User: The target is an opioid growth factor receptor (OGFr) conserved domain-containing protein from Alphaproteobacteria.

Target sequence: MLRRAKPLANFADAEGRYSRNMLRYLLMFDRHIATGRFVRHDAFEAFPGRHNLRLHRILFALPGEEWRIDAMIELLRSKVWTAAEERREGELLGYEGWMNDWWIARRYPTGA

Starting binder sequence: MSELEKKMDEFIEENLEIVKSVIKEYKDIAGDKSEVSEEDIEDLRKHLKSADRGEGSGEHNMALNLFLMLLN

Modelled complex:
């Protein structure tokens, strides 16, 4: 139903390092922005593990779901990352509860 | 793990026109003037099956997200 129309996509790579094929897909996303089907937001952040490089984050949202962009950016700045943050991420991205349960069980096994 | 693949197969079958549209647009951007073929559809199907919520190549993840966001 509505969960098949994913409301948010979040992509990241080092600035200038998106591959040729990834750039082609980004152009396809951009065409849909021009027709009003998607909204795009770019953010640049300190790149994990390389202090001289920026992370280039690109988010796409459906119209009416733009609030998810700011919410995702704020979530990703969290200094604490537990199963709760992982679940919130999946919810913002539009994944169903059972998909989030599956992913969290895999990533956060008991006693770990 | 294969549950996502099974749902993706069903999804592709239900949305074949969107699948063809994505292939056509990718060909346009890549400068490929050939017509959409059954091989192209199968190649995209393989890419979409490779994508997941944080594993696989970035291009597969982008293809999956593009497909899922174009629904409806």
């Amino acid at each position: 139903m509505l969960r098949r129309a994913k409301p948010l996509a979040n992509f990241a790579d080092a600035e200038g390092r998106y591959s040729r094929n990834m750039l082609r897909y980004l152009l396809m996303f951009d065409r849909h922005i021009a027709t009003g089907r998607f909204v795009r937001h770019d953010a640049f952040e300190a790149f994990p593990g390389r202090h001289n490089l920026r992370l280039h984050r690109i988010l796409f949202a459906l119209p009416g779901e733009e609030w998810r962009i700011d919410a995702m950016i704020e979530l990703l700045r969290s200094k604490v990352w537990t199963a709760a943050e992982e679940r919130r991420e999946g919810e913002l991205l539009g994944y169903e509860g059972w998909m989030n349960d599956w992913w969290i069980a895999r990533r956060y096994p008991t006693g770990a | 793990m294969s549950e996502l693949e099974k749902k993706m197969d069903e999804f592709i079958e239900e949305n074949l026109e969107i699948v063809k549209s994505v292939i056509k647009e990718y060909k346009d951007i890549a400068g490929d003037k050939s017509e959409v073929s059954e091989e192209d559809i199968e190649d995209l199907r393989k890419h979409l099956k490779s994508a997941d919520r944080g594993e696989g190549s970035g291009e597969h993840n982008m293809a999956l997200n593009l497909f899922l966001m174009l629904l409806n």

Every binding outcome here comes from scoring the interface of a predicted structure, so nothing is measured.

What does the replacement A30V do in the binder's second helix?

Model: This mutant is predicted to bind much more tightly, and it becomes the running best. Binder Ala30 rests against target Arg24, and Val30 keeps that partner. The branched side chain may cover the hydrocarbon stretch of the arginine more fully, though the contacts alone don't explain so large a gain.

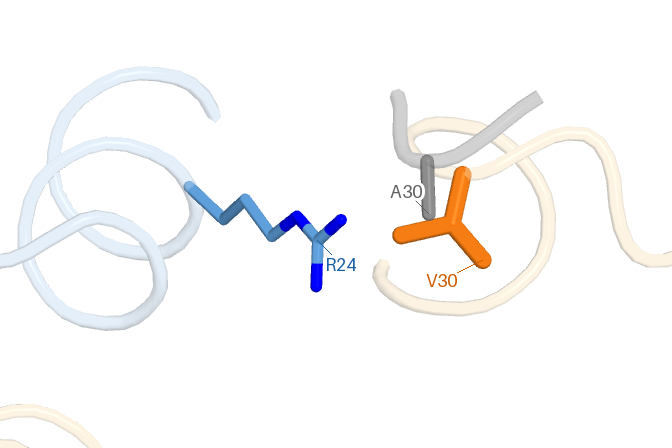
A30V beside target Arg24, with the old side chain in gray, the new one in orange and the target in blue. Dashes in these pictures mark polar contacts in a single prediction; some don't hold up in repeat predictions, and the text doesn't count them.

User: What about L68I, in the fourth helix?

Model: It is predicted to weaken binding greatly, so leucine stays. Binder Leu68 lies against target Lys6, and their backbones share a hydrogen bond. With isoleucine, the binder has no reliable placement on the target. Branching so near the backbone may disturb the geometry that bond needs.

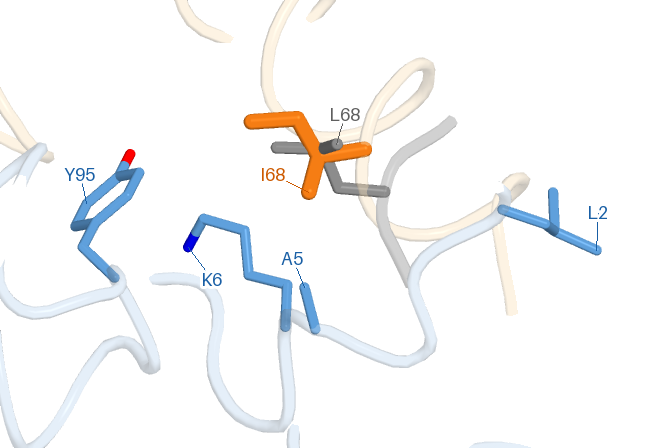
L68I with target Leu2, Ala5, Lys6 and Tyr95.

User: How do E55Y and E59Q fare together?

Model: The mutant is far inferior by the score and is dropped. In a binder loop, Glu55 sits near the like charge of target Glu89, whereas Tyr55 contacts target Glu89 and Trp103. In the fourth helix, Gln59 keeps Glu59's hydrogen bond to target Asn21 but loses touch with target Tyr25. That loss or the tyrosine's bulk may outweigh any relief from repulsion.

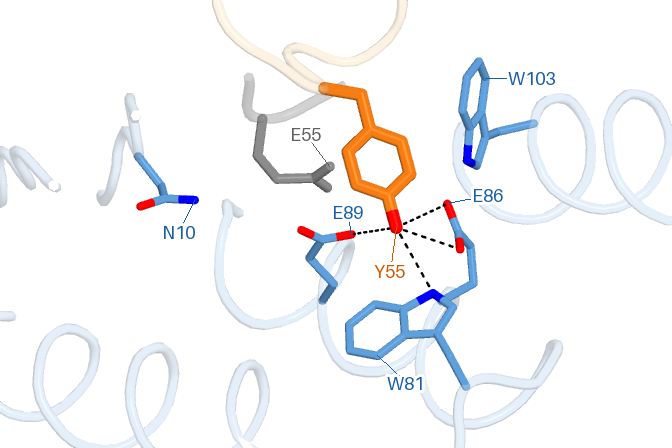
E55Y with target Asn10, Trp81, Glu86, Glu89 and Trp103.

User: And V22A in the second helix with L44E in the third?

Model: The pair is predicted to be very harmful, and neither is kept. Binder residue 22 only grazes target Met28 either way, while residue 44 trades a faint contact with target Tyr25 for a salt bridge to target Arg24. The binder shifts, its Glu5 pairing with target Arg106 and its Tyr26 losing hydrogen bonds to target Asn21 and Arg24. The new salt bridges apparently cannot make up for the disruption.

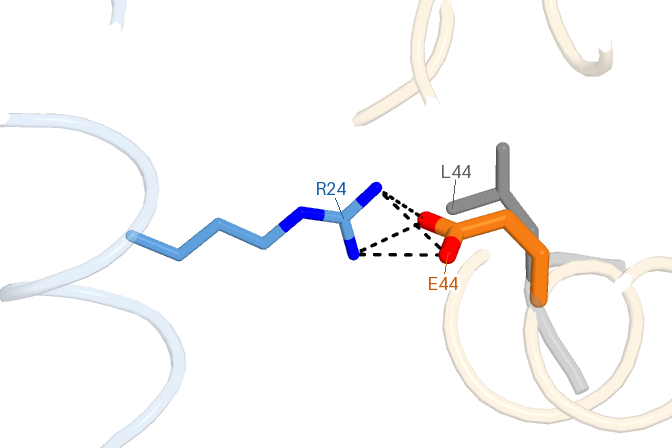
L44E with target Arg24, the old binder laid onto the new pose.

User: What happens with L4A and E25R?

Model: This mutant is predicted to bind far more weakly than the running best, which stands. Binder Leu4, in the first helix, touches target Trp102, and binder Glu25, in the second, meets target Met28 and hydrogen-bonds to target His32. No dependable complex emerges for the mutant. Alanine offers less hydrophobic surface and arginine could repel target Arg31, so either might be responsible.

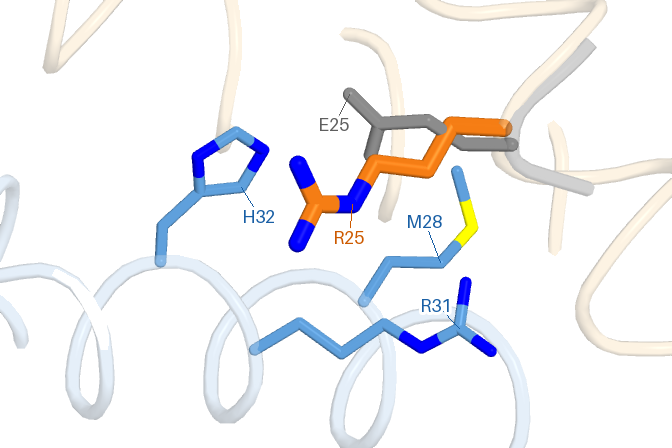
E25R with target Met28, Arg31 and His32, the mutant laid onto the earlier design's pose.

User: What is the effect of M69F, in the fourth helix?

Model: It is predicted to weaken binding sharply, so methionine remains. Binder Met69 nestles among target Lys6, Ala9, Phe38, Phe60 and Ala61, and with phenylalanine the binder's position becomes uncertain. This largely hydrophobic pocket probably accommodates a slender, flexible chain better than a rigid ring.

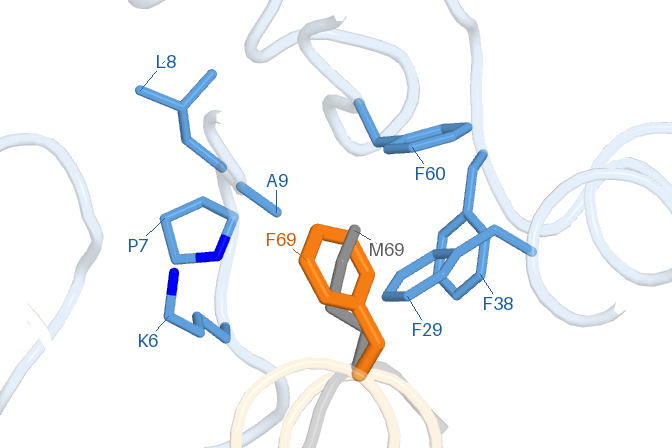
M69F with target Lys6, Pro7, Leu8, Ala9, Phe29, Phe38 and Phe60.

User: How about A63V in the same helix?

Model: That mutant is inferior by the score and is set aside. Binder Ala63 and Val63 both sit against target Tyr25, so the added bulk finds no new partner. Space beside the ring may be tight, and valine is also less suited to a helix than alanine.

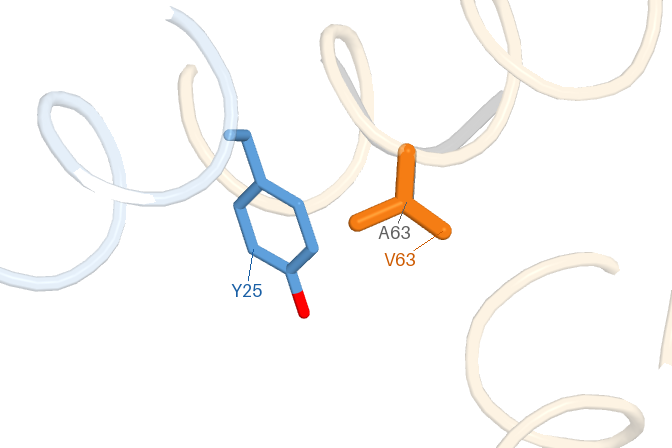
A63V beside target Tyr25.

User: What does E55M do?

Model: It is predicted to be harmless but no real help, so the running best keeps Glu55. Methionine in this binder loop rests on target Glu89 and removes the pairing of like charges. The level result suggests that this repulsion costs little.

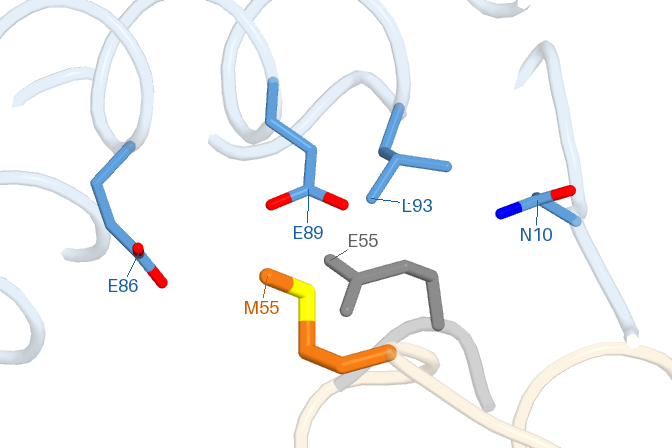
E55M with target Asn10, Glu86, Glu89 and Leu93.

User: And E25Y combined with L70M?

Model: By the score this mutant is far inferior, and it is discarded. Binder Glu25 hydrogen-bonds to target His32, while binder Leu70, at the end of the fourth helix, lies against target His32, Arg37 and Phe38. The mutant's placement is too uncertain to show new contacts. Both replacements may upset the fit around that histidine, but their effects can't be separated.

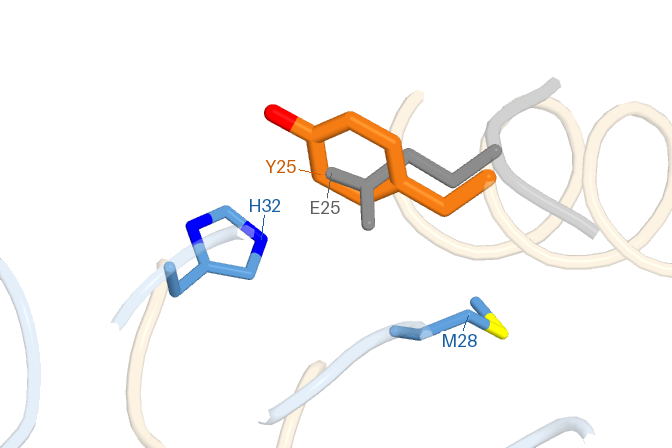
E25Y with target Met28 and His32, the mutant laid onto the earlier design's pose.

User: What comes of I29V with D52A?

Model: Together they are predicted to strengthen binding greatly, and they join A30V in the running best. In the binder's second helix, Ile29 touches target Arg24, Leu27, Met28 and Arg31, of which Val29 keeps only Arg24 and Leu27. In the third helix, Asp52 touches target Trp103, whereas Ala52 has no consistent partner. These lost contacts don't explain the gain. Smaller side chains may ease crowding, or alanine may steady its helix, but neither replacement can be credited alone.

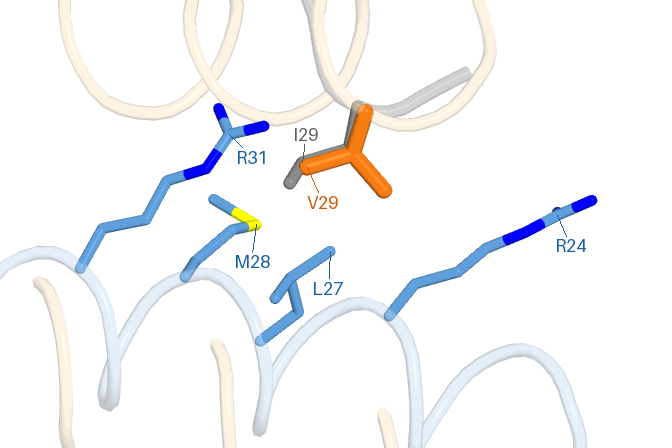
I29V with target Arg24, Leu27, Met28 and Arg31.

User: What about M1R and L71F, at opposite ends of the binder?

Model: The mutant is predicted to bind much more weakly, so both are left behind. Binder Met1 lies on target Trp102, while Arg1 only brushes that ring and target Arg106. Binder Phe71 keeps Leu71's contact with target Ala5 and adds target Arg4. Trading a methionine-aromatic contact for a positive charge near another arginine is a plausible cost, though the phenylalanine may contribute.

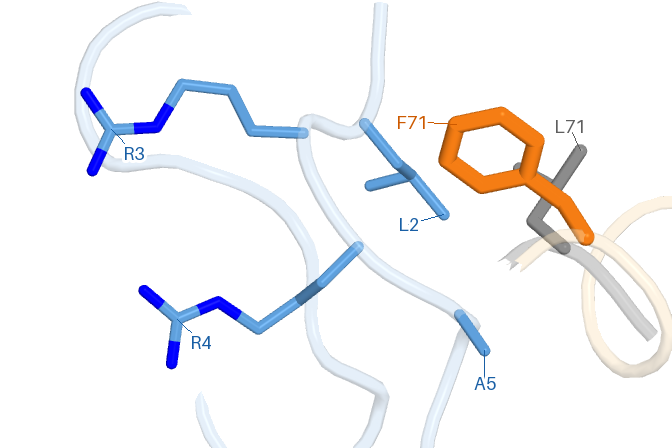
L71F with target Leu2, Arg3, Arg4 and Ala5.

User: How does D28G with M69I turn out?

Model: This combination is predicted to be strongly harmful and is not adopted. Binder Asp28, in the second helix, forms a salt bridge with target Arg31, and binder Met69 occupies the pocket by target Phe38 and Phe60. The mutant has no trustworthy bound arrangement. Glycine cannot make the bridge and may loosen the helix, while isoleucine may be the wrong shape for the pocket.

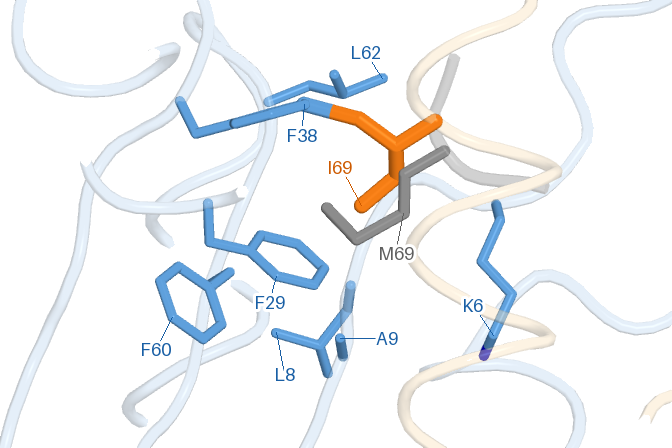
M69I with target Lys6, Leu8, Ala9, Phe29, Phe38, Phe60 and Leu62.

User: And E59R together with L70M?

Model: They are predicted to weaken binding, leaving the running best unchanged. Binder Glu59 hydrogen-bonds to target Asn21 and touches target Tyr25, whereas Arg59 meets target Tyr95 and Trp103 and bonds to target Asn100. Binder Met70 keeps target His32, loses target Phe38 and bonds through its backbone to target Arg37. Binder Met62 also parts from target Tyr18. The new partners seem a poor exchange for the old.

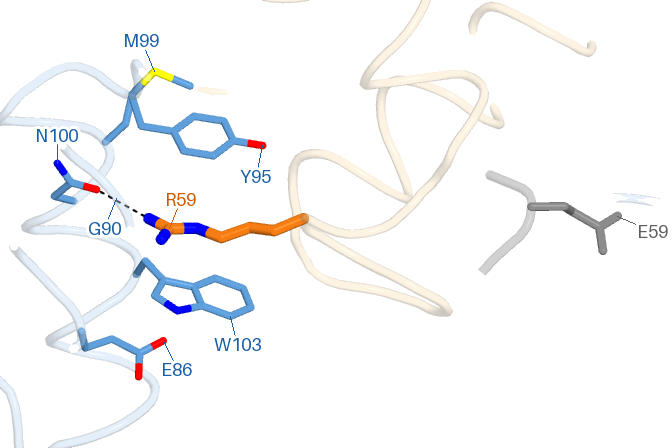
E59R with target Glu86, Gly90, Tyr95, Met99, Asn100 and Trp103, the old binder laid onto the new pose.

User: What does Y26I do in the second helix?

Model: It is far inferior by the score, so tyrosine is retained. Binder Tyr26 hydrogen-bonds to target Asn21 and Arg24 while lying against target Arg24, Tyr25 and Met28. Isoleucine keeps only the Tyr25 and Met28 contacts. This site appears to need the ring's reach and its polar hydroxyl as well as hydrophobic surface.

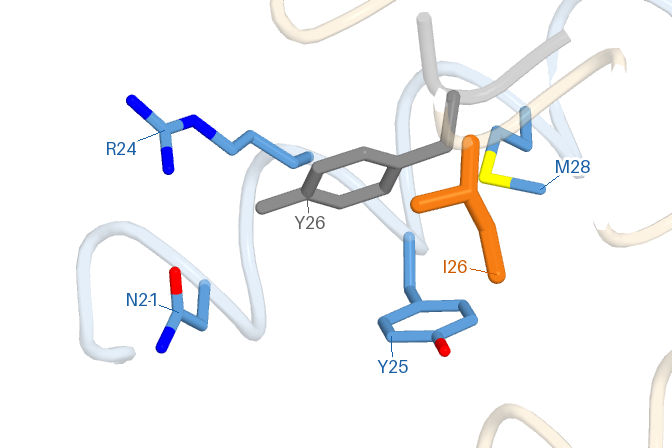
Y26I with target Asn21, Arg24, Tyr25 and Met28.

User: How does L4Y compare?

Model: The mutant is predicted to bind about as tightly as the running best and is not carried forward. Binder Leu4 now touches target Met99, and tyrosine reaches target Met1 and Trp102 as well. Elsewhere, binder Arg53 gains a hydrogen bond to target Asn100, while binder Glu25 loses target Met28. The changes may offset one another or simply matter little.

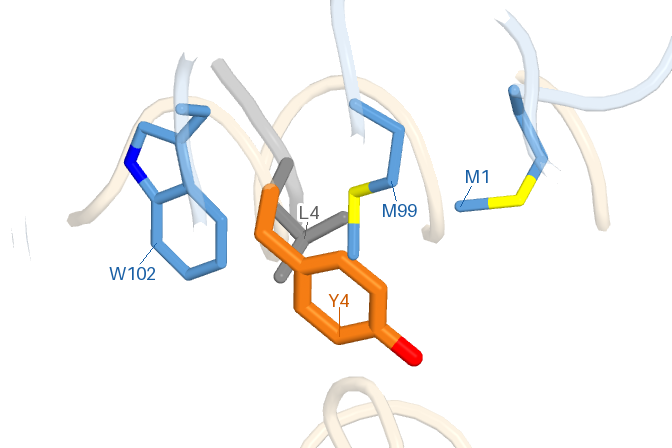
L4Y with target Met1, Met99 and Trp102.

User: What about L68A with L70E?

Model: The pair is predicted to weaken binding severely, so both leucines stay. Binder Leu68 lies along target Lys6, and binder Leu70 against target His32 and Phe38, but the mutant cannot be placed with confidence. Alanine removes hydrophobic surface and glutamate would put a charge beside an aromatic patch, either of which could unseat this end of the helix.

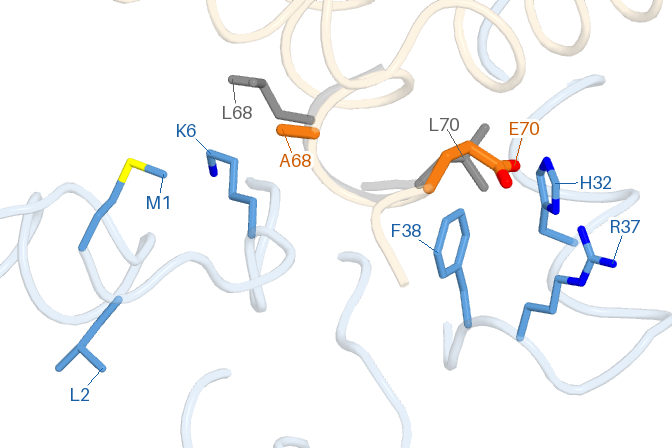
L68A and L70E with target Met1, Leu2, Lys6, His32, Arg37 and Phe38.

User: What happens with L71M?

Model: The score is essentially unchanged, and Leu71 remains. In the binder's tail, leucine rests on target Ala5, whereas methionine only skims target Leu2, Arg4 and Ala5. A firm contact here seems to add little.

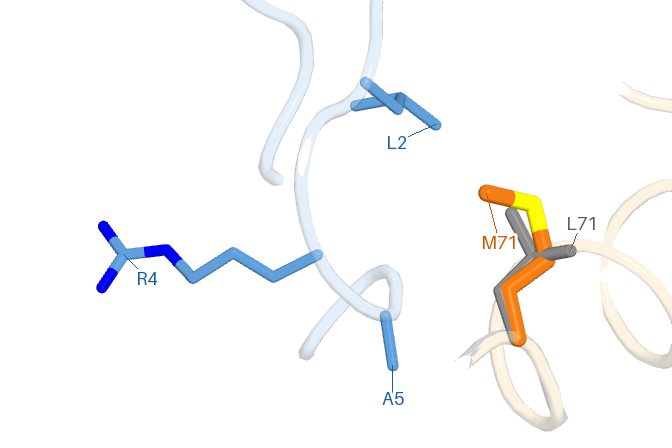
L71M with target Leu2, Arg4 and Ala5.

User: And V30T?

Model: This replacement is predicted to be harmless, with no gain that would displace Val30. Binder Thr30 sits against target Arg24 just as valine does. Their similar branched shapes suggest that size matters more here than being strictly hydrophobic.

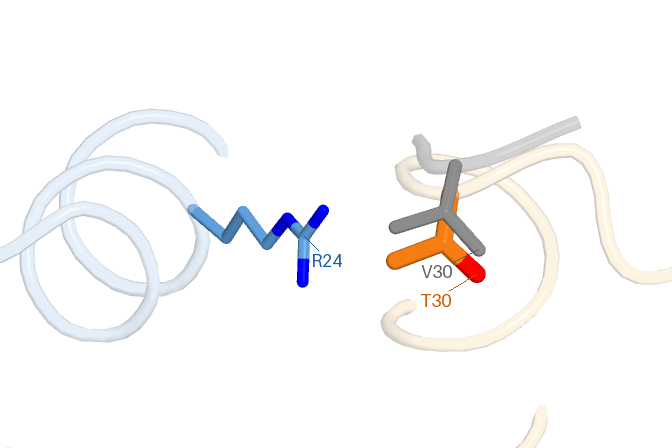
V30T beside target Arg24.

User: What does L4I do?

Model: It is about level with the running best by the score, so leucine is kept. Binder Ile4 contacts target Trp98 and Trp102 in place of target Met99. As with tyrosine, this broad hydrophobic surface appears to accept different bulky side chains.

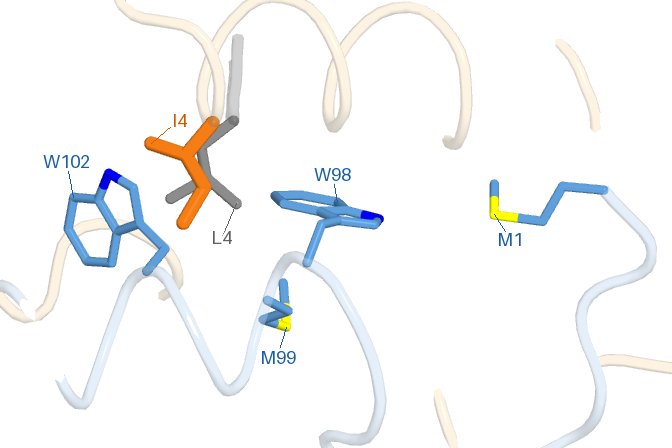
L4I with target Met1, Trp98, Met99 and Trp102.

User: Which design is best overall?

Model: The binder carrying I29V, A30V and D52A is predicted to bind far more tightly than the starting design, and its interface is modelled with confidence.

Its sequence is: MSELEKKMDEFIEENLEIVKSVIKEYKDVVGDKSEVSEEDIEDLRKHLKSAARGEGSGEHNMALNLFLMLLN

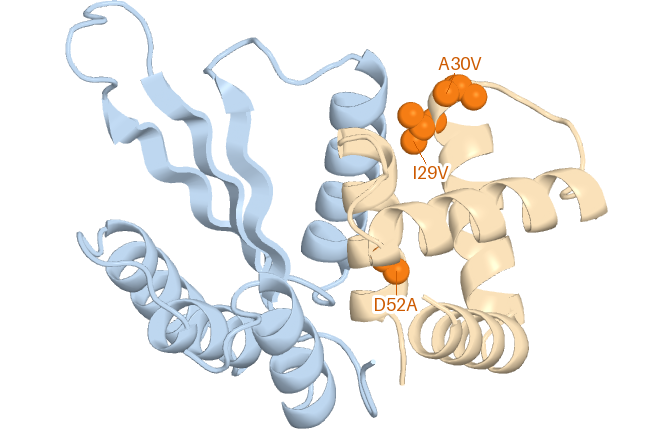
The whole final complex, with the target in pale blue, the binder in pale orange and the side chains that differ from the start as orange spheres.

User: What does this target want from a binder?

Model: The predictions favor a closely fitted, mostly hydrophobic fourth helix. Binder Met62 and Leu66, never varied, cover a patch that includes target Phe11, Tyr25 and Phe29. Alongside them, the preferred binder residues are flexible Met69 in the pocket by target Phe38 and Phe60, Leu68 at target Lys6 and small Ala63 against target Tyr25. Binder Glu59 and Leu70 also look worth keeping, though they change only in paired replacements.

On the second helix, the predictions favor Tyr26, with its hydrogen bonds to target Asn21 and Arg24, and valine or threonine at position 30. Acidic binder Glu25 and Asp28 suit target His32 and Arg31, again judging from pairs, and binder Val29 and Ala52 are supported only together. Binder positions 4, 55 and 71 tolerate some variety.

The changes to avoid are branching next to the backbone at binder positions 26, 63 and 68, a rigid ring at 69, and new contacts gained at the expense of the hydrogen bonds to target Asn21.